# Fitting a helical minibinder to a deaminase surface

A protein surface that mixes oily side chains with charged ones poses two problems at once. A binder must cover the nonpolar atoms closely, while giving any polar group it buries a partner to replace the water it loses. The site considered here is such a surface, formed by helices and loops of a CMP/dCMP-type deaminase domain-containing protein from unclassified Deltaproteobacteria. All structures and binding effects described below are computed, and none has been measured.

Target sequence: MKNTTEGFMKIAIAEARKGLNKGNRPFGSVIVRDGKVVARAHSTAFSGHDVTAHAELSAIKKCFRTAKTRDLKGCAIYATGEPCLMCSASIAWANLSELFIAADHTDVPASMQPARKRPGKVTYKEIFREFGSKIKVTKGVLREEVIKLYQEFVKKQA

Starting minibinder, 81 residues: NSEDLSESERQAIFDDLLAEAQENIAWVIAEARAAGSEKLAEKLADFVIDEFFGIFDDLLPDDDEGFKAFYNLLKDFANSQ

This is the structural model for those sequences.
Amino acid sequence: MKNTTEGFMKIAIAEARKGLNKGNRPFGSVIVRDGKVVARAHSTAFSGHDVTAHAELSAIKKCFRTAKTRDLKGCAIYATGEPCLMCSASIAWANLSELFIAADHTDVPASMQPARKRPGKVTYKEIFREFGSKIKVTKGVLREEVIKLYQEFVKKQA
Amino acid sequence: NSEDLSESERQAIFDDLLAEAQENIAWVIAEARAAGSEKLAEKLADFVIDEFFGIFDDLLPDDDEGFKAFYNLLKDFANSQ
């Protein structure tokens, strides 16, 4: 159980690294059903010129195509970073049952964050509350490994 | 780098990015409305606009008037949806 949770997060981290090697911010995500990976994705916002191409949303869209349904009840999503407003809404809309997070927003270096005039931080908790989501959230899964990956990104930017 | 681009090349890149931003804005608004939340549609549109500026900062006008004009263009588009 614990090794399985970390195992899936390692896959999400490997996705994040693939995105990093393509010039994107290192965010990765994995969706799991019945102990099997059913989708994996990384951010392609920079490399694909698509500001909505976040890891979580991309993985969810892949599941919609494969399962031919927009209801992912029983699935768990593993995200290397705390989901943004858009991805949190998508997680709630998809009815995912569990969310595992490695690093939270306070772990993100300033150089990985949007420029000035950012809107107020709307948390995933506020979004899930608005939709009445019963999703179970587990934080801190391999947090230090993701922080190291953020440091690699910052070094490449320097 | 952006300083090596001709004016016409910079304009072409800008036009492509503007079109993609508008598509992203329209998409998130439609998804929020399908989920029954007009209030969320507005917040998601604002998020997409801010994300666009965060990712493509190099290609945006670097003066306050140019920045405001482009931001208002995207906001007006969002409001028209």

The binder initially meets the target mainly through its first two helices. Each candidate is made from the current lead and compared with it, beginning with the starting design.

## Candidate 1: positions 24, 35 and 51

Mutating N to Q at position 24, A to F at position 35 and E to V at position 51 gives a poorer predicted binder. In the lead, binder N24 hydrogen-bonds to target D50, and binder A35 lies against target W93. Binder E51 forms a salt bridge with target R25 and a hydrogen bond with target H54. Valine can supply neither, a plausible cost, but the candidate has no reliable pose and the mutations cannot be judged separately.

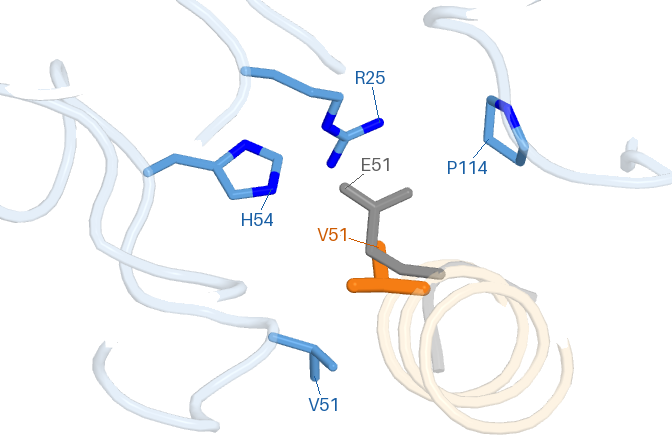
E to V at position 51, overlaid on the earlier pose near target R25, V51 and H54, with the old side chain gray, the new one orange and target residues blue. Throughout, dashed lines are the polar contacts of just the one model drawn; some don't hold up in repeat predictions, and the text doesn't count them.

## Candidate 2: position 47

With F to L at position 47, the design ranks lower. The lead's phenylalanine, on helix 2, rests against target H54, C84, L85 and M86. Leucine is also hydrophobic but lacks the broad, flat ring, so it probably covers this patch less well. Its own placement is uncertain.

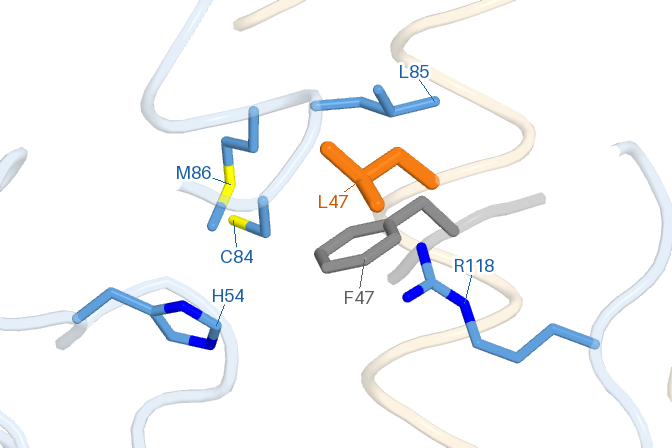
F to L at position 47, beside target H54, C84, L85 and M86.

## Candidate 3: position 55

Changing I to V at position 55 leaves the ranking about the same, and the lead is kept. The isoleucine, on helix 2, touches target F46 and V51. Valine keeps the branched, nonpolar character with one carbon fewer, which may suffice, although its contacts cannot be assigned with confidence.

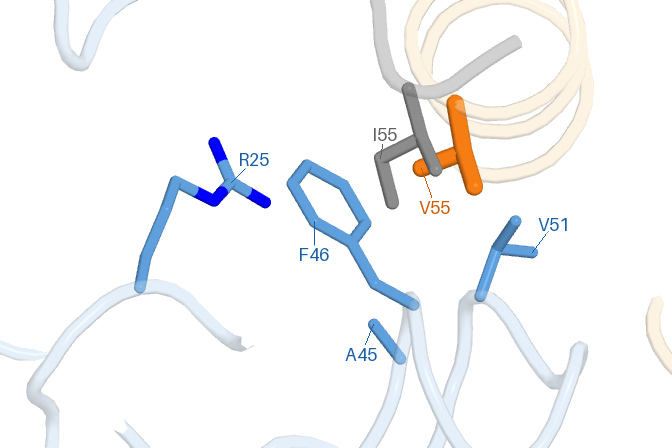
I to V at position 55, near target A45, F46 and V51.

## Candidate 4: positions 24 and 44

The pairing of N to K at position 24 with L to S at position 44 ranks lower. Lysine replaces a compact amide that fits against target D50, V51 and T52. Serine replaces a helix 2 leucine that covers target L85, M86 and W93, and is probably too small and polar for that role. Either could be responsible, and no dependable pose emerges.

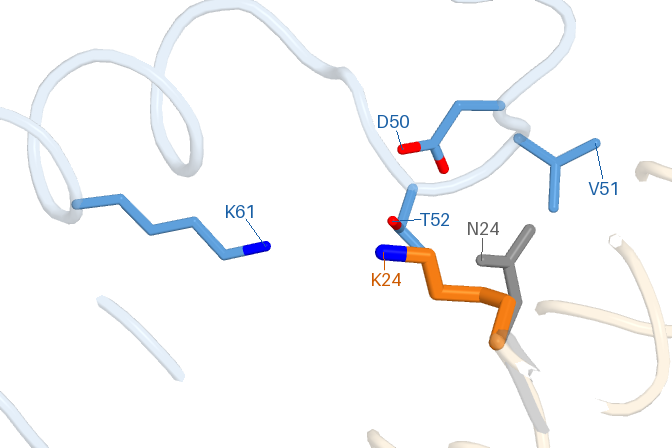
N to K at position 24, superimposed on the earlier pose near target D50, V51 and T52.

## Candidate 5: positions 24, 31 and 32

A poorer predicted binder results from N to F at position 24, E to L at position 31 and A to N at position 32. All lie on helix 1. The first two remove the groups that hydrogen-bond to target D50 and pair with target R70, while the third enlarges a residue that only grazes target W93. Lost polar pairing is a reasonable inference, though the new arrangement is unresolved.

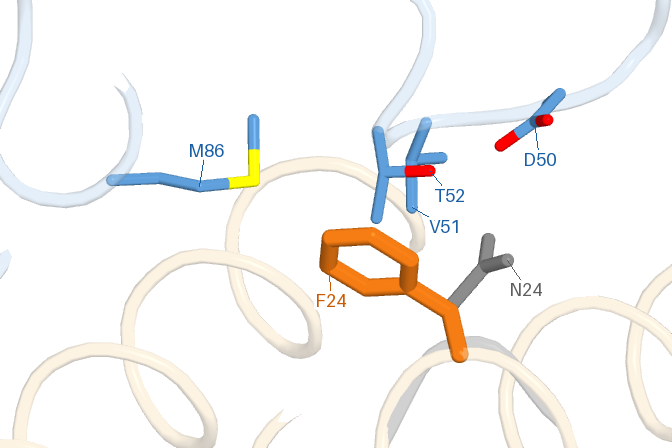
N to F at position 24, overlaid on the earlier pose near target D50, V51, T52 and M86.

## Candidate 6: positions 31 and 44

Introducing E to D at position 31 and L to D at position 44 lowers the ranking. Aspartate keeps the charge at binder position 31 but has less reach toward target R70. At binder position 44 it would put a charge against target L85, M86 and W93, where shedding its water should be costly. Without a trustworthy pose, both explanations remain tentative.

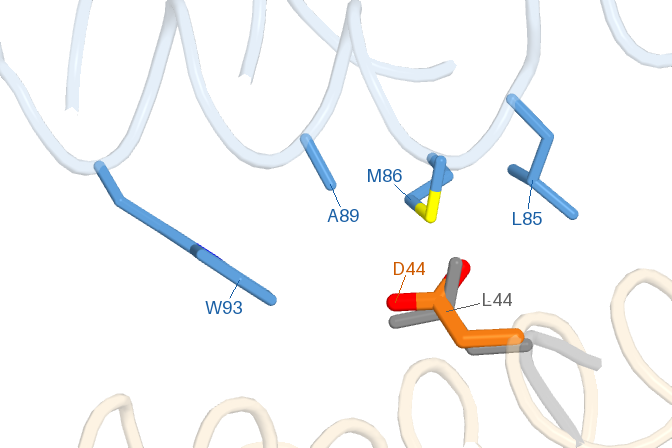
L to D at position 44, laid over the earlier pose beside target L85, M86, A89 and W93.

## Candidate 7: positions 24 and 40

This candidate carries N to L at position 24 and L to I at position 40, and it ranks lower. The first mutation removes the amide that bonds to target D50. The second reshapes the helix 2 side chain touching target F131. The model cannot place the binder securely, and the two effects are not separated.

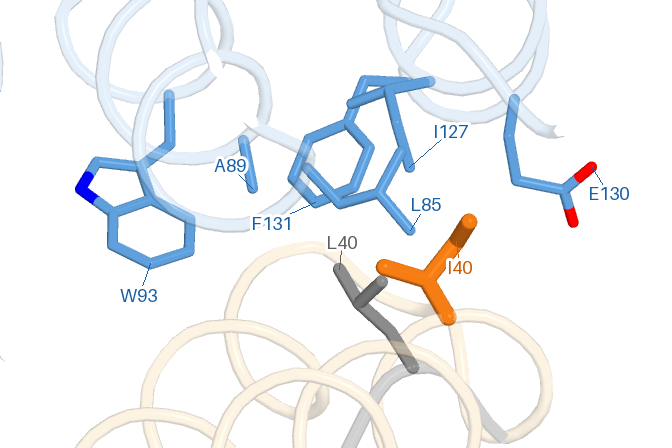
L to I at position 40, near target A89, W93, E130 and F131.

## Candidate 8: positions 31 and 44

Together, E to Y at position 31 and L to I at position 44 make a poorer predicted binder. Tyrosine might lie against target W93, as the glutamate does, but cannot keep the salt bridge to target R70. Isoleucine alters the shape presented to target L85 and M86. Neither new fit is established.

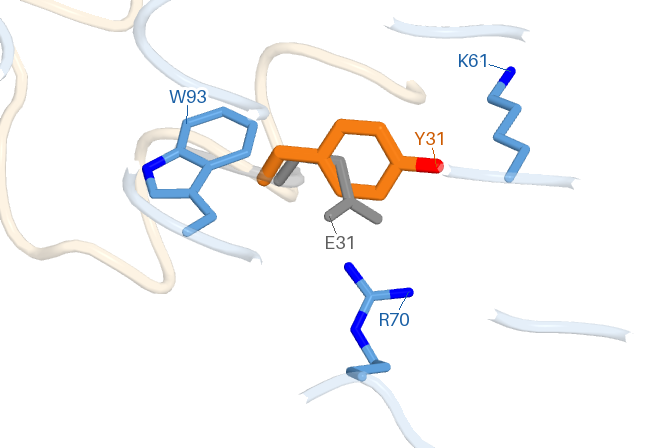
E to Y at position 31, superimposed on the earlier pose near target K61, R70 and W93.

## Candidate 9: position 24

On its own, N to L at position 24 ranks lower. Leucine is close to asparagine in size but cannot hydrogen-bond to target D50. The pose is uncertain, yet the result suggests that polarity matters here. The earlier candidates with glutamine or lysine hint that length matters too, though they carry other mutations.

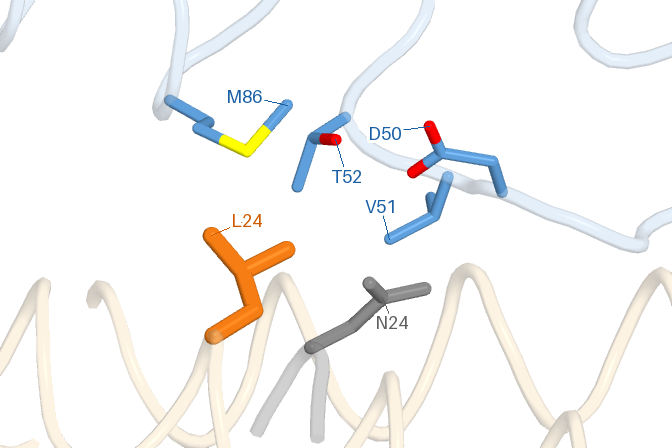
N to L at position 24, beside target D50, V51 and T52.

## Candidate 10: positions 28, 35 and 51

The ranking falls with V to M at position 28, A to W at position 35 and E to F at position 51. The first two add bulk to helix 1, near target M86 and W93 respectively. The third gives up the polar bonds to target R25 and H54. Crowding or lost pairing could explain the result, but there is no convincing pose to decide between them.

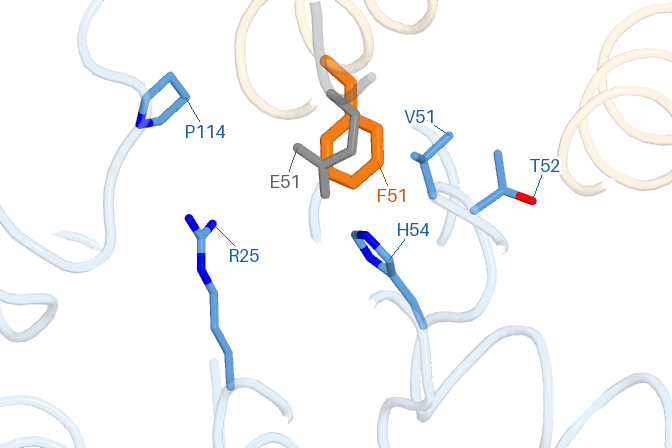
E to F at position 51, near target R25, V51, H54 and P114.

## Candidate 11: position 20

Mutating E to Q at position 20 gives a better predicted binder, which becomes the current lead. The glutamate on helix 1 only brushes target H49 and D50, whereas glutamine settles against that histidine. Binder A32 also gains contact with target W93. Removing a negative charge near target D50 probably eases repulsion while preserving the side chain's shape.

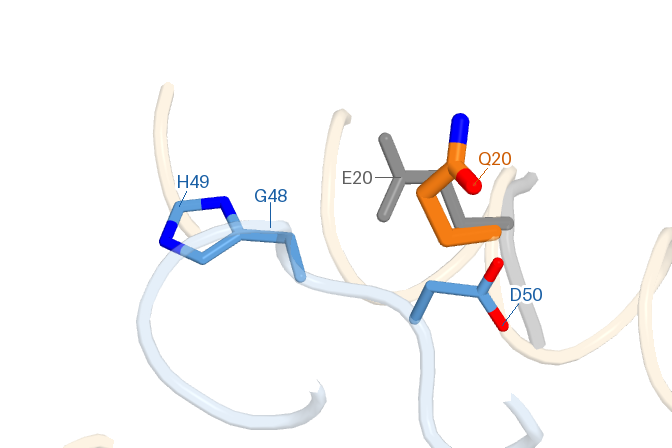
E to Q at position 20, beside target G48, H49 and D50.

## Candidate 12: position 44

With L to I at position 44 alone, the design ranks far lower. The leucine contacts target L85, M86 and W93, while the isoleucine variant has no well-defined pose. Isoleucine branches closer to the backbone, which may compromise the fit in this lead despite its identical composition.

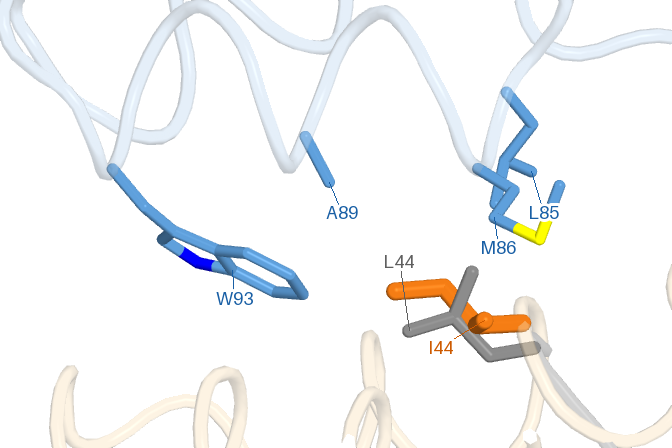
L to I at position 44, near target L85, M86, A89 and W93.

## Candidate 13: positions 44 and 54

Combining L to I at position 44 with G to Y at position 54 yields a far better predicted binder, and both mutations are carried forward. The glycine on helix 2 scarcely reaches target R25 and P114. Tyrosine contacts both, along with target F46, S111, M112 and Q113, and hydrogen-bonds to the backbone of target S111. Its ring appears to fill unused space while its hydroxyl finds a partner.

Binder I44 touches target L85 and M86 but not W93. Elsewhere, binder I25, W27 and K43 gain contacts with target V51, W93 and V122 respectively, while binder N24 leaves target V51 and binder A32 leaves target W93. Candidate 12 differs only in lacking the tyrosine, so the gain can be credited to position 54. Isoleucine is evidently tolerable in its company.

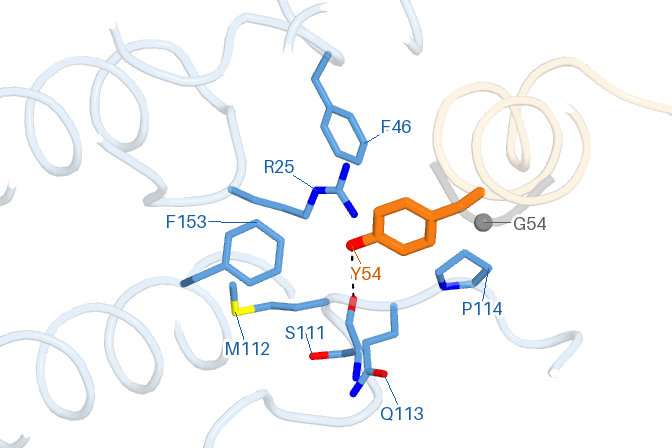
G to Y at position 54, among target R25, F46, S111, M112, Q113 and P114.

## Candidate 14: positions 53, 56 and 58

The mutations F to L at position 53, F to Y at position 56 and D to E at position 58 rank higher together, and all pass into the current lead. On helix 2, the new tyrosine hydrogen-bonds to target H49, which phenylalanine merely touches. Binder positions 53 and 58 have no persistent target contact before or after. Binder A32 regains target W93, and binder N24 loses target T52. The added hydrogen bond is a plausible cause, but it is not tested alone.

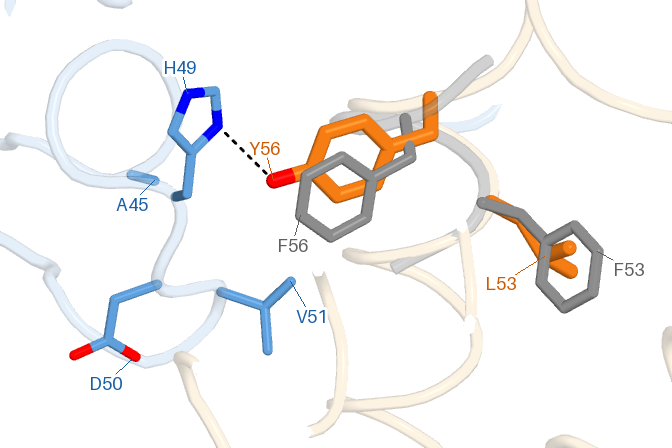
F to Y at position 56 and F to L at position 53, with target A45, H49, D50 and V51.

## Candidate 15: positions 24, 50 and 52

A far poorer predicted binder follows from N to L at position 24, D to N at position 50 and F to Y at position 52. Leucine again forfeits the hydrogen bond to target D50. The binder's own D50, on helix 2, forms a salt bridge with target R118 that neutral asparagine cannot keep. Tyrosine adds a hydroxyl to a ring lying against nonpolar target V51. Each could contribute, and the binder's placement becomes unreliable.

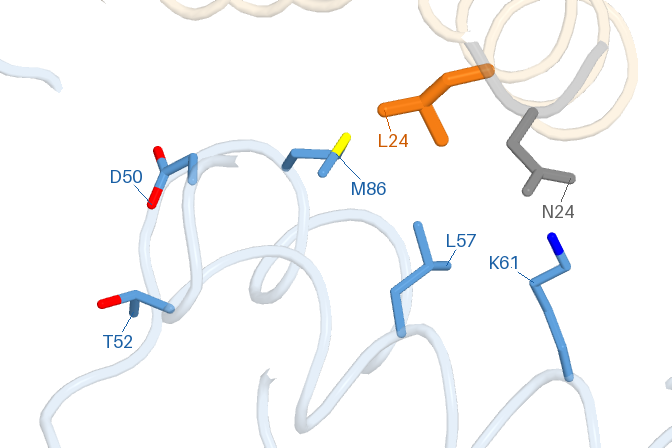
N to L at position 24, near target D50, T52, L57 and K61.

## Candidate 16: positions 40, 46 and 47

With L to H at position 40, D to A at position 46 and F to L at position 47, the design ranks far lower. The binder shifts on the target. Histidine keeps contact with target F131 but loses A89, and alanine abandons the salt bridge and other contacts with target R118. Leucine touches target L85 in place of H54, C84 and M86.

On helix 1, binder L17 moves from target H49 to V51, binder Q20 bonds to the backbone of those two residues, and binder N24 releases target D50. The weakened hold of helix 2 probably permits this rearrangement.

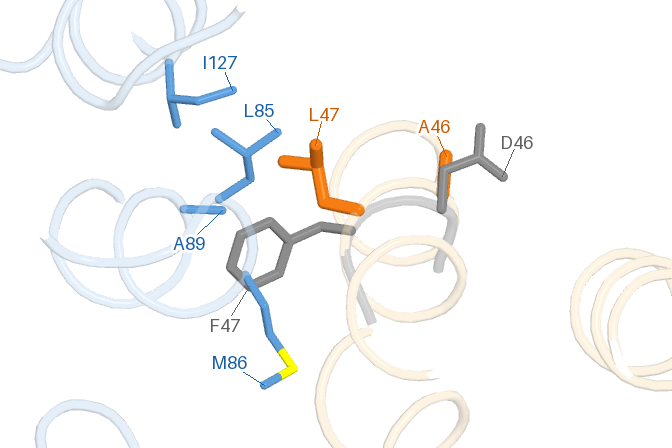
F to L at position 47 and D to A at position 46, with the old binder laid onto the new pose near target L85, M86, A89 and I127.

## Candidate 17: positions 17 and 31

Mutating L to H at position 17 and E to I at position 31 makes a far poorer predicted binder. Histidine preserves the contact with target H49. Isoleucine touches target W93 and F131 but loses the salt bridge to R70. Binder N24 trades target D50 for T52 and L57, and binder I25 leaves target V51. The added nonpolar contact apparently fails to offset the losses, though neither mutation is isolated.

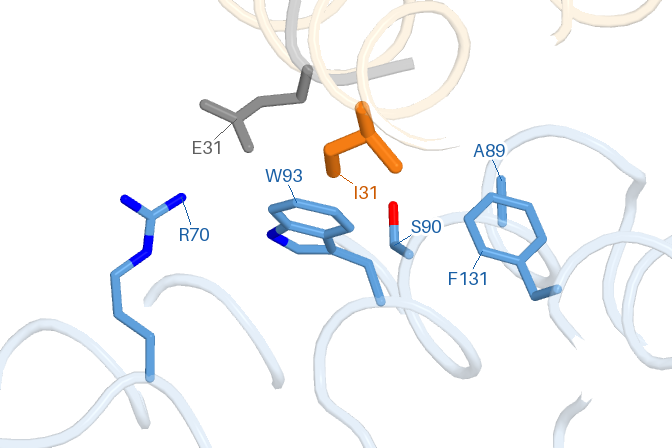
E to I at position 31, near target R70, A89, W93 and F131.

## The resulting design

Candidate 14 is the best overall, a far better predicted binder than the starting design, with a confidently modelled interface. It retains the mutations from candidates 11, 13 and 14.

Final sequence: NSEDLSESERQAIFDDLLAQAQENIAWVIAEARAAGSEKLAEKIADFVIDEFLYIYDELLPDDDEGFKAFYNLLKDFANSQ

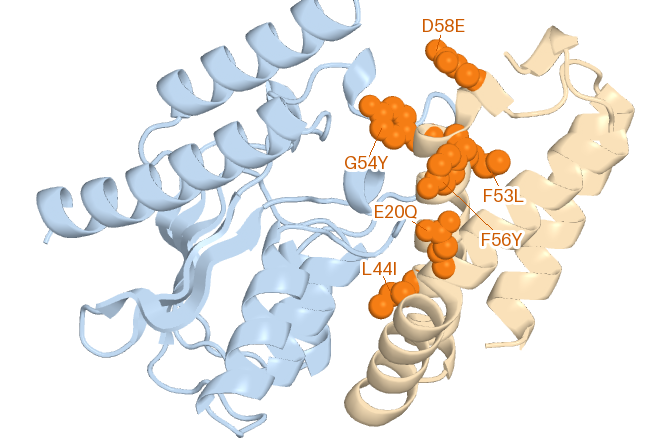
The final complex, with the target pale blue, the binder pale orange and side chains that differ from the start shown as orange spheres.

## What this target wants from a binder

The predictions favor a hydrophobic center with well-placed polar partners around it. The clearest gain comes from tyrosine at binder position 54, whose ring meets target F46 and the stretch from S111 to P114 while its hydroxyl bonds to the backbone. Binder position 47 favors phenylalanine over leucine against target H54, C84 and M86. Nonpolar side chains at binder positions 40, 44, 52 and 55, together with binder W27, extend the covered surface. Leucine suits position 44, where isoleucine fares well only alongside binder Y54.

Among polar positions, the predictions favor asparagine at binder position 24 and neutral glutamine at 20, both near target D50. The leading model also pairs binder E31 with target R70, binder E51 with target R25, binder D46 and D50 with target R118, and binder Y56 with target H49. Support for these pairs is less direct, because they are changed only alongside other mutations.

The same predictions argue against replacing paired polar groups with hydrocarbon, shrinking the ring at binder position 47, or placing an acid at binder position 20. More tentatively, they disfavor small polar or charged residues at binder position 44 and large rings at 35.